The starting design is an 88-residue minibinder that lays its second helix across a mostly helical face of its target, the RGS domain of human regulator of G-protein signaling 2.

Target sequence: AFDELLASKYGLAAFRAFLKSEFCEENIEFWLACEDFKKTKSPQKLSSKARKIYTDFIEKEAPKEINIDFQTKTLIAQNIQEATSGCFTTAQKRVYSLMENNSYPRFLESEFYQDLC

Starting design: SDAARKARIRRNIAQINKEIPENQALAADLGKRVAAQEKEVRKADPGSGEGKRKQKKLEDLQAAHLEVKLEILALKIKREKYRAMLLQ

The two are predicted to dock like this:
Amino acid sequence: AFDELLASKYGLAAFRAFLKSEFCEENIEFWLACEDFKKTKSPQKLSSKARKIYTDFIEKEAPKEINIDFQTKTLIAQNIQEATSGCFTTAQKRVYSLMENNSYPRFLESEFYQDLC
Amino acid sequence: SDAARKARIRRNIAQINKEIPENQALAADLGKRVAAQEKEVRKADPGSGEGKRKQKKLEDLQAAHLEVKLEILALKIKREKYRAMLLQ
Repeated sequence: AFDELLASKYGLAAFRAFLKSEFCEENIEFWLACEDFKKTKSPQKLSSKARKIYTDFIEKEAPKEINIDFQTKTLIAQNIQEATSGCFTTAQKRVYSLMENNSYPRFLESEFYQDLC
Repeated sequence: SDAARKARIRRNIAQINKEIPENQALAADLGKRVAAQEKEVRKADPGSGEGKRKQKKLEDLQAAHLEVKLEILALKIKREKYRAMLLQ
């Protein structure tokens, strides 16, 4: 299952490489950044990490802009002003669903998965 | 423009052509380090603290080696996709 793939050290490495070969690694990089963000305890580090994630993945014309709906981006822009541990949760869930529905089935047919098995 | 698009694609291919041999050299080095560490693990008592530390180091090296091999595969596939784009 997709959740088991993301929890597996070797499975995750193969999936990241697959997405890189598809020119769409921003989704997994965002998801991982959000996982790291949720582990952050320091309020100062939380704010700085949130702004880094926003500028890298969310902002219009971001270098690794993820493809999520305008409403979700708007909520993040509002929430980043007083960042909490949950400010990316909705976006992270949407990106997870996008990967599970589109990327994951293609990964299972790929050389990356078949060489892993 | 079409000329600008193709110039960008060629620059990406040139970067990949540089990165593949660098990663291949790293994979070769990691493969040698894995083989050497396998010998170290065999010399140690597997139940000892030293044996456990050597086993952990082996596992870390094996993971790093796999990651570099996966990177090479991804780069080769990207290069072929860029080459196909130049024919459009």

At one end of the interface, binder residues D60, A63 and L66 meet target K9 and Y10. In the middle, binder L70, L73, A74 and I77 cover a surface that includes target A13, A14, S21 and F112, while binder E71 forms a salt bridge with target K20. At the other end, binder K78, K81 and Y82 gather around the target's loop residue F23.

The structures here are computed rather than measured, so every effect on binding is a prediction too. Each variant makes one mutation in the binder and is compared with the baseline, the best design up to that point.

L70A shortens a leucine that rests on target A13 and A14. Predicted affinity falls sharply, and the starting design remains the baseline. The variant cannot be placed on the target with confidence, so its contacts are unknown. A reasonable inference is that the target's small alanines leave space that the binder must fill, and a methyl group cannot reach far enough.

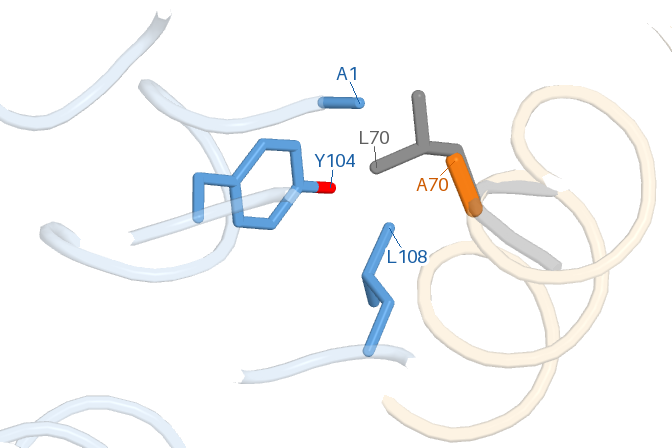
L70A near target A1, Y104 and L108, with the old binder laid onto the new pose, the old side chain gray, the new one orange and target residues blue. In every panel, a dashed line is a polar contact in that particular model; the text counts only contacts that most of the models share.

K78M replaces a lysine lying against target K20, S21 and F23. The modelled interaction gets stronger, and M78 enters the baseline. Methionine touches the same residues, which points to chemistry as the explanation. It keeps a long, flexible chain, probably suits the ring of F23 better, and removes a positive charge from beside the target's K20.

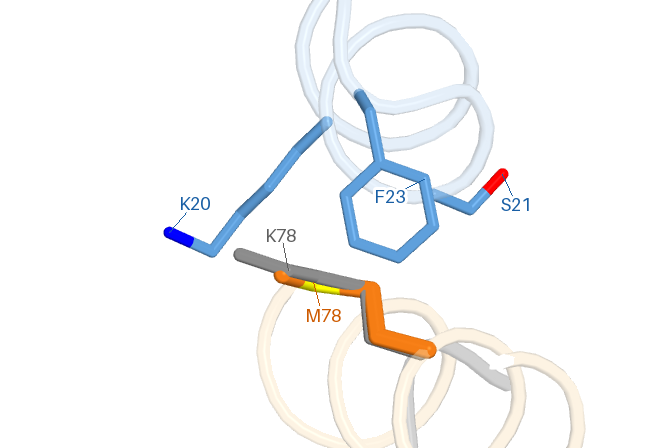
K78M with target K20, S21 and F23.

A63L enlarges an alanine that touches target K9. Predicted affinity rises, so this mutation is also carried forward. The leucine still contacts K9, while the salt bridge from binder D60 to that lysine disappears. A larger nonpolar group may cover more of the lysine's hydrocarbon stem, though the contacts alone do not establish this.

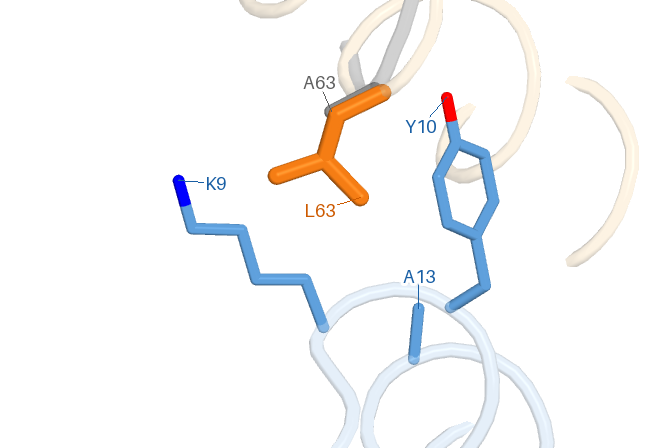
A63L beside target K9, Y10 and A13.

L66F puts an aromatic ring in place of a leucine that leans on target Y10. Predicted binding is slightly stronger, and the baseline now carries M78, L63 and F66. The ring keeps Y10 and also reaches target A13, D115 and L116. Nearby, binder L63 gains a backbone hydrogen bond to Y10 and binder E67 meets A13, while binder A74 loses target A17. Broader coverage is a possible, but tentative, reason for the small gain.

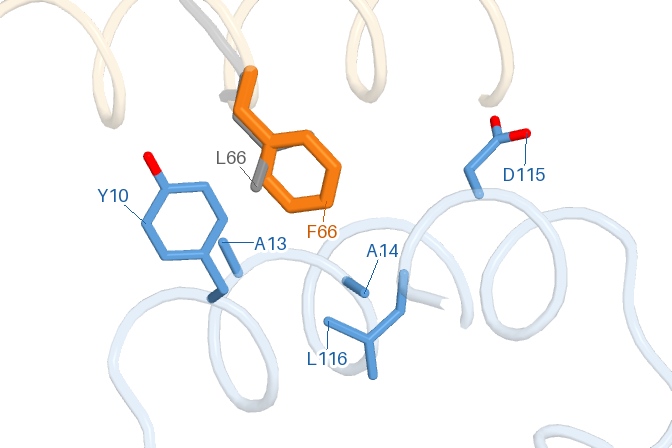
L66F among target Y10, A13, A14, D115 and L116.

I77A trims an isoleucine that sits against target S21 and F112. Predicted affinity is about the same, and the baseline keeps I77. The alanine only grazes S21 and no longer reaches F112. The isoleucine's contacts apparently contribute little, a reminder that a residue can lie in an interface without being essential to it.

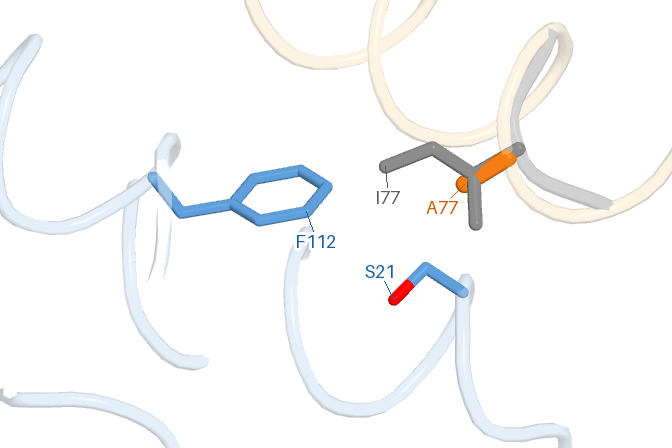
I77A with target S21 and F112.

A35E introduces a negative charge on the binder's first helix, where the alanine has no consistent contact with the target. The modelled interaction is essentially unchanged, and the mutation is not kept. Glutamate finds no lasting partner either, presumably because it lies away from the binding face.

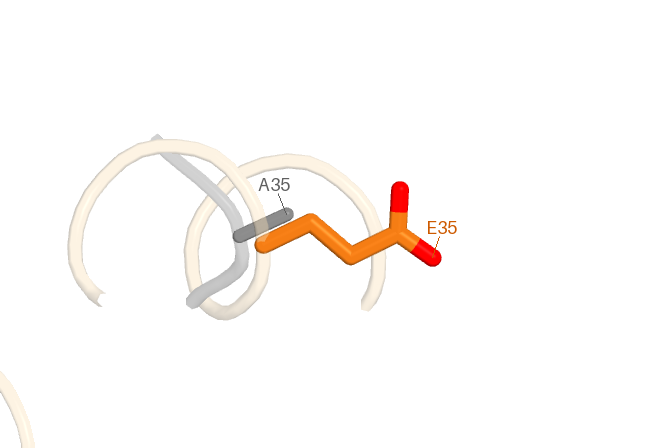
A35E, with no target residue close enough to be drawn.

L73W swaps a leucine touching target E111 and F112 for the bulkiest side chain. This is predicted to diminish binding slightly, so L73 stays. Tryptophan keeps those partners and adds target D115, but its neighbors shift. Binder F66 loses target L116, binder E67 loses target A13, binder A74 trades target F112 for A17, and binder L75 picks up target K20. Accommodating the ring may cost a little more than its new contacts return.

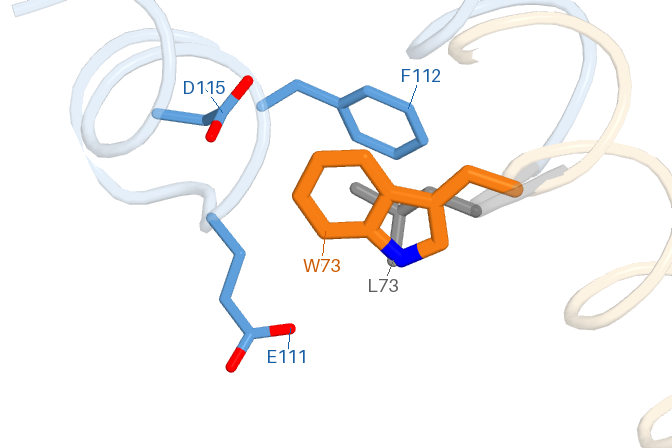
L73W against target E111, F112 and D115.

A74Y places a large ring where an alanine nestles against target K20, S21 and F112. Predicted affinity is lower, and the variant is set aside. Tyrosine reaches no new partner. Binder F66 and E67 both lose target A13, and binder E71 no longer lies snugly against K20, although binder K81 gains a salt bridge to target E22. The site probably has little spare room, so extra bulk disturbs the seating of the helix.

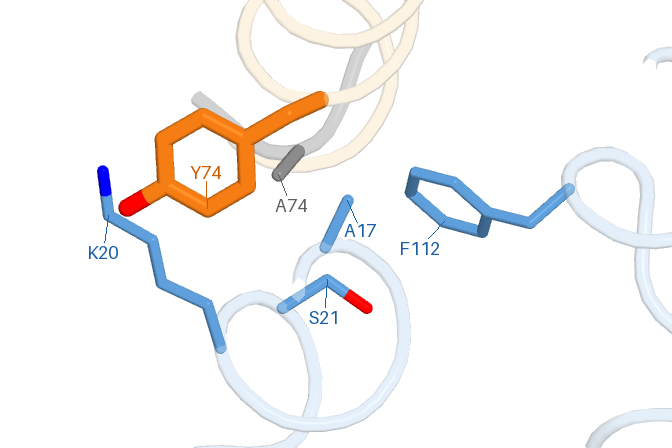
A74Y with target A17, K20, S21 and F112.

Y82I exchanges a tyrosine resting on target F23 for a branched aliphatic residue. Predicted binding holds steady, and the baseline retains tyrosine. Isoleucine also touches F23, suggesting that ordinary nonpolar contact serves here as well as a pairing of aromatic rings.

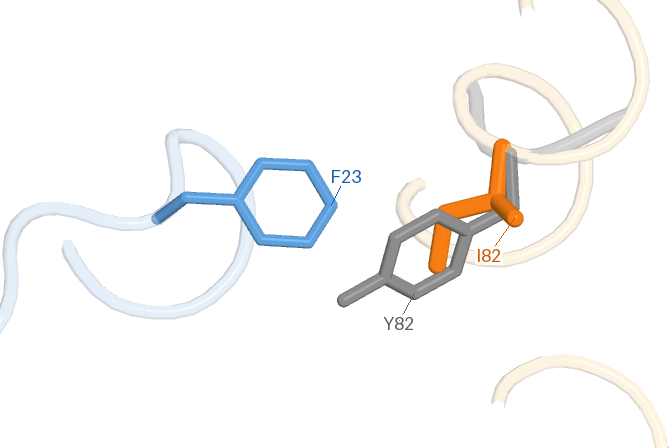
Y82I next to target F23.

L70I moves the branch point of the leucine that, in this baseline, covers target A13, A14 and A17. There is no appreciable change in predicted affinity, and L70 stays. Isoleucine covers the same alanines, while binder A74 exchanges target K20 for A17. Set beside L70A, this suggests that sufficient nonpolar volume matters more than exact shape.

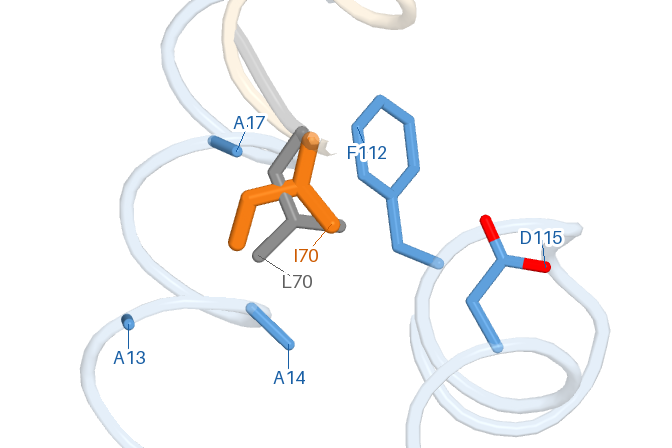
L70I with target A13, A14, A17, F112 and D115.

F66I removes the ring that spans target Y10, A13, D115 and L116. The modelled interaction is about as strong as before, leaving the baseline in place. Isoleucine retains only Y10, and the contacts that binder L63 and E67 gained with F66 are lost. Binder A74 now meets target A17, and binder K81 pairs with target E22. These gains may compensate, or the ring's wider reach may simply be worth little.

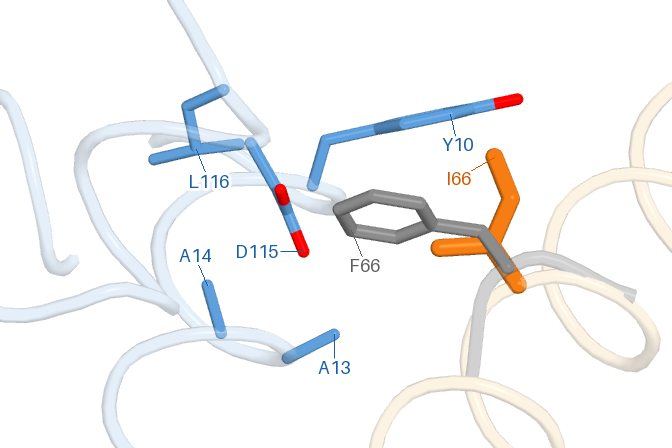
F66I near target Y10, A13, A14, D115 and L116.

K81R alters a lysine that hydrogen-bonds to the backbone of target S21 and lies against target F23. Predicted affinity hardly moves, and K81 is retained. Arginine preserves both interactions and also touches target E22, while binder E67 and A74 lose target A13 and K20, respectively. Either long, positively charged hydrogen-bond donor seems able to fill this role.

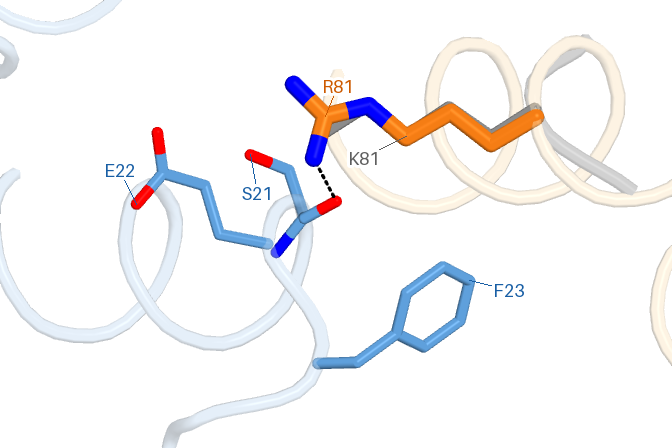
K81R with target S21, E22 and F23.

P46S changes a proline in a binder loop that makes no steady contact with the target. Predicted binding is much the same, so the proline remains. Serine likewise stays out of the interface, and any flexibility it adds appears to matter little to the binding helix.

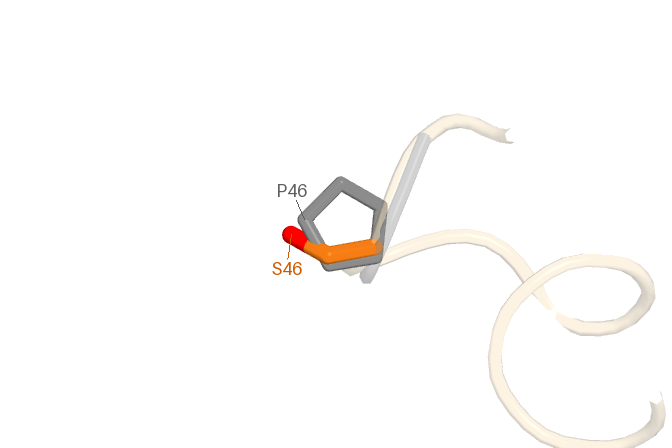
P46S, with no target residue near enough to appear.

F66H substitutes a smaller, polar ring for the phenylalanine touching target Y10, A13, D115 and L116. Predicted affinity stays level, and the baseline is unchanged. Histidine rests on Y10 and forms a hydrogen bond to D115. Binder A74 gains target A17 and binder K81 bridges to target E22, whereas binder E67 and L73 lose target A13 and E111. The new polar interactions may offset the lost nonpolar contact.

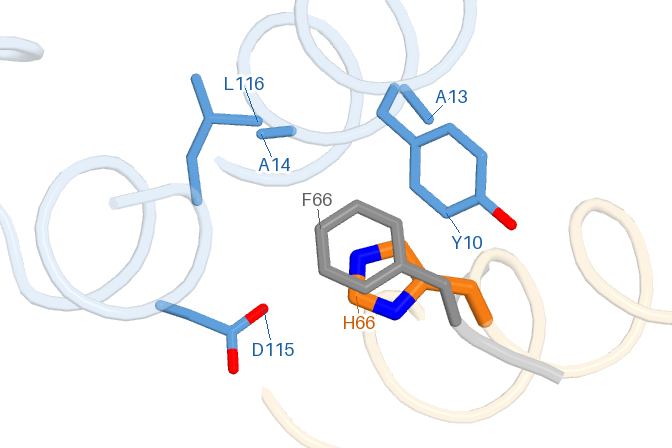
F66H among target Y10, A13, A14, D115 and L116.

F66M replaces the same ring, with its contacts to target Y10, A13, D115 and L116, by a flexible chain. The modelled interaction is comparable, and F66 stays. Methionine touches only Y10. Binder L63 loses Y10 and binder E67 loses A13, while binder A74 and K81 again pick up target A17 and E22. Every residue tried at position 66 contacts Y10, which may be its main job. The contacts do not explain why leucine ranks slightly behind phenylalanine when isoleucine and methionine keep pace.

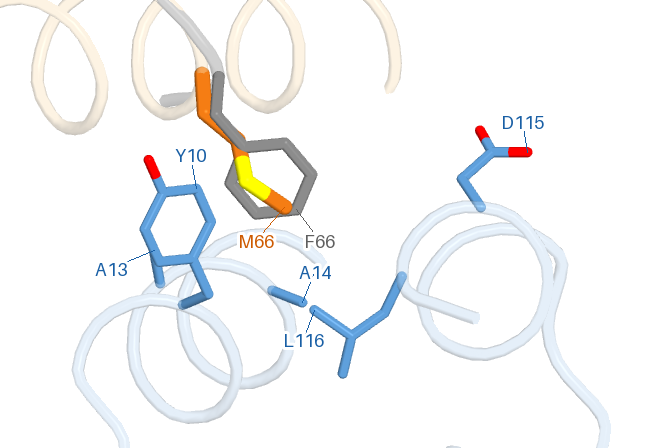
F66M with target Y10, A13, A14, D115 and L116.

L63I reshapes a leucine that touches target K9 and Y10 and has a backbone hydrogen bond to Y10. Little changes in predicted affinity, and leucine is kept. Isoleucine lies against both residues without the hydrogen bond, and binder E67 loses target A13. Neither lost interaction appears to be critical.

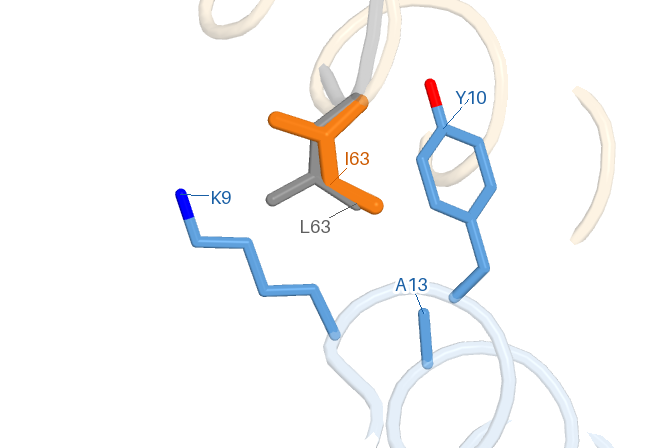
L63I beside target K9, Y10 and A13.

K81L puts a nonpolar residue in place of the lysine that bonds to the backbone of target S21 and leans on target F23. Predicted binding is weaker, so K81 remains. Leucine still touches F23, but its side chain cannot donate a hydrogen bond. Since arginine keeps both the bond and the predicted affinity, the likely loss is that bond, perhaps together with a positive charge near target E22.

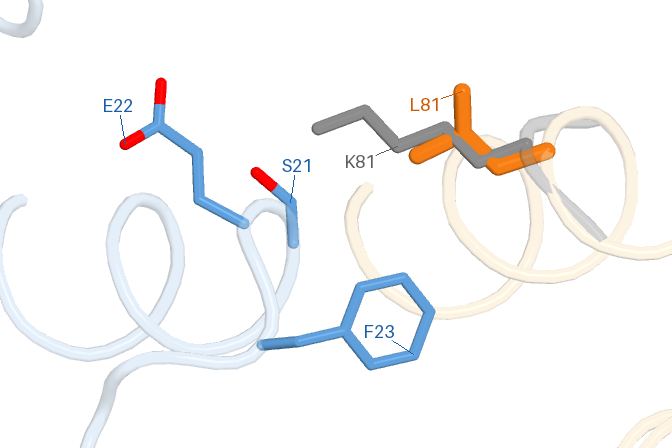
K81L near target S21, E22 and F23.

L70W greatly enlarges the leucine over target A13, A14 and A17. Predicted affinity is roughly unchanged, and the mutation is not carried forward. Tryptophan keeps A13 and A14, gives up A17, and extends to target Y10, F112, D115 and L116. Meanwhile, binder F66 loses A13 and L116. The new ring seems partly to take over its neighbor's surface, which could explain the lack of a net gain.

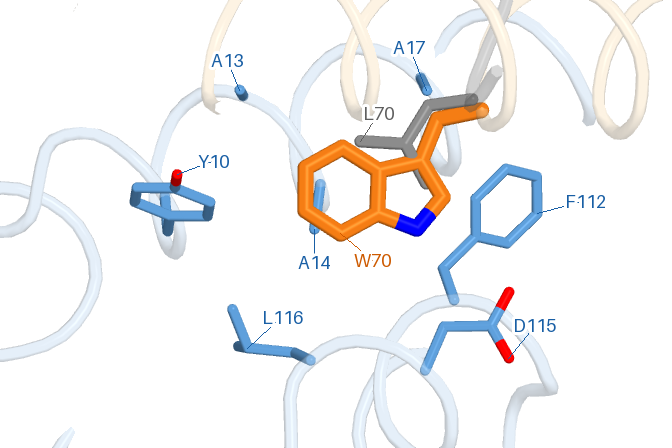
L70W among target Y10, A13, A14, A17, F112, D115 and L116.

L63A restores the starting alanine, removing a leucine side chain that touches target K9 and Y10. Predicted binding is about equal, and the baseline keeps L63. Alanine loses those side-chain contacts but retains the backbone hydrogen bond to Y10. Binder D60 regains its salt bridge with K9, and binder F66 loses target A13. Leucine's earlier advantage may depend on context, since it appeared before F66 and the backbone bond were present.

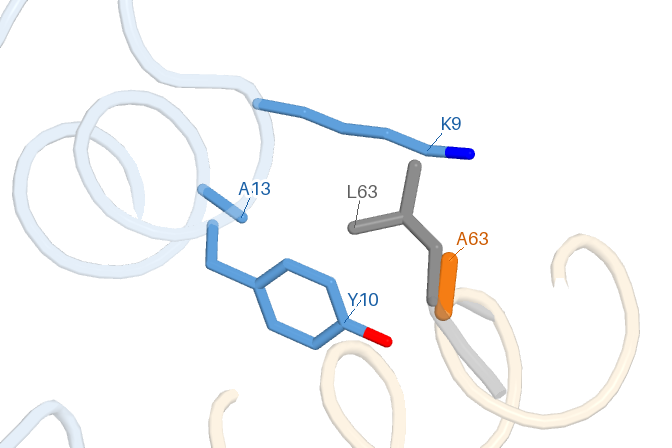
L63A with target K9, Y10 and A13.

The best design overall combines K78M, A63L and L66F. Its predicted affinity is far higher than that of the starting design, and its interface is modelled with confidence, although binder K56 sits close to the like charge of target K9.

Final design: SDAARKARIRRNIAQINKEIPENQALAADLGKRVAAQEKEVRKADPGSGEGKRKQKKLEDLQLAHFEVKLEILALKIMREKYRAMLLQ

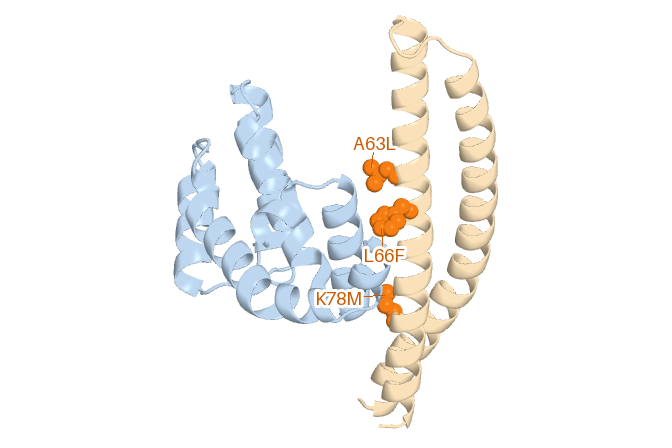
The whole final complex, with the target pale blue, the binder pale orange and the side chains that differ from the start as orange spheres.

For this target, the predictions favor a helix with a largely nonpolar face running from target K9 and Y10 to F23. Binder position 70 needs a substantial hydrophobic side chain over target A13 and A14, whether leucine, isoleucine or tryptophan. Position 78 favors methionine over lysine beside target K20 and F23. Position 81 favors lysine or arginine, able to donate a hydrogen bond to the backbone of target S21. Position 74 does better with a small alanine than with tyrosine.

Other binder positions allow more choice. Phenylalanine at 66 has a slight edge over leucine, but isoleucine, histidine and methionine do about as well as phenylalanine. With F66 present, position 63 accepts leucine, isoleucine or alanine. Alanine at 77 and isoleucine at 82 are also tolerated. The changes to avoid, according to the predictions, are above all shrinking 70 to alanine, then crowding 74 or removing the charged donor at 81, and, to a lesser degree, placing tryptophan at 73.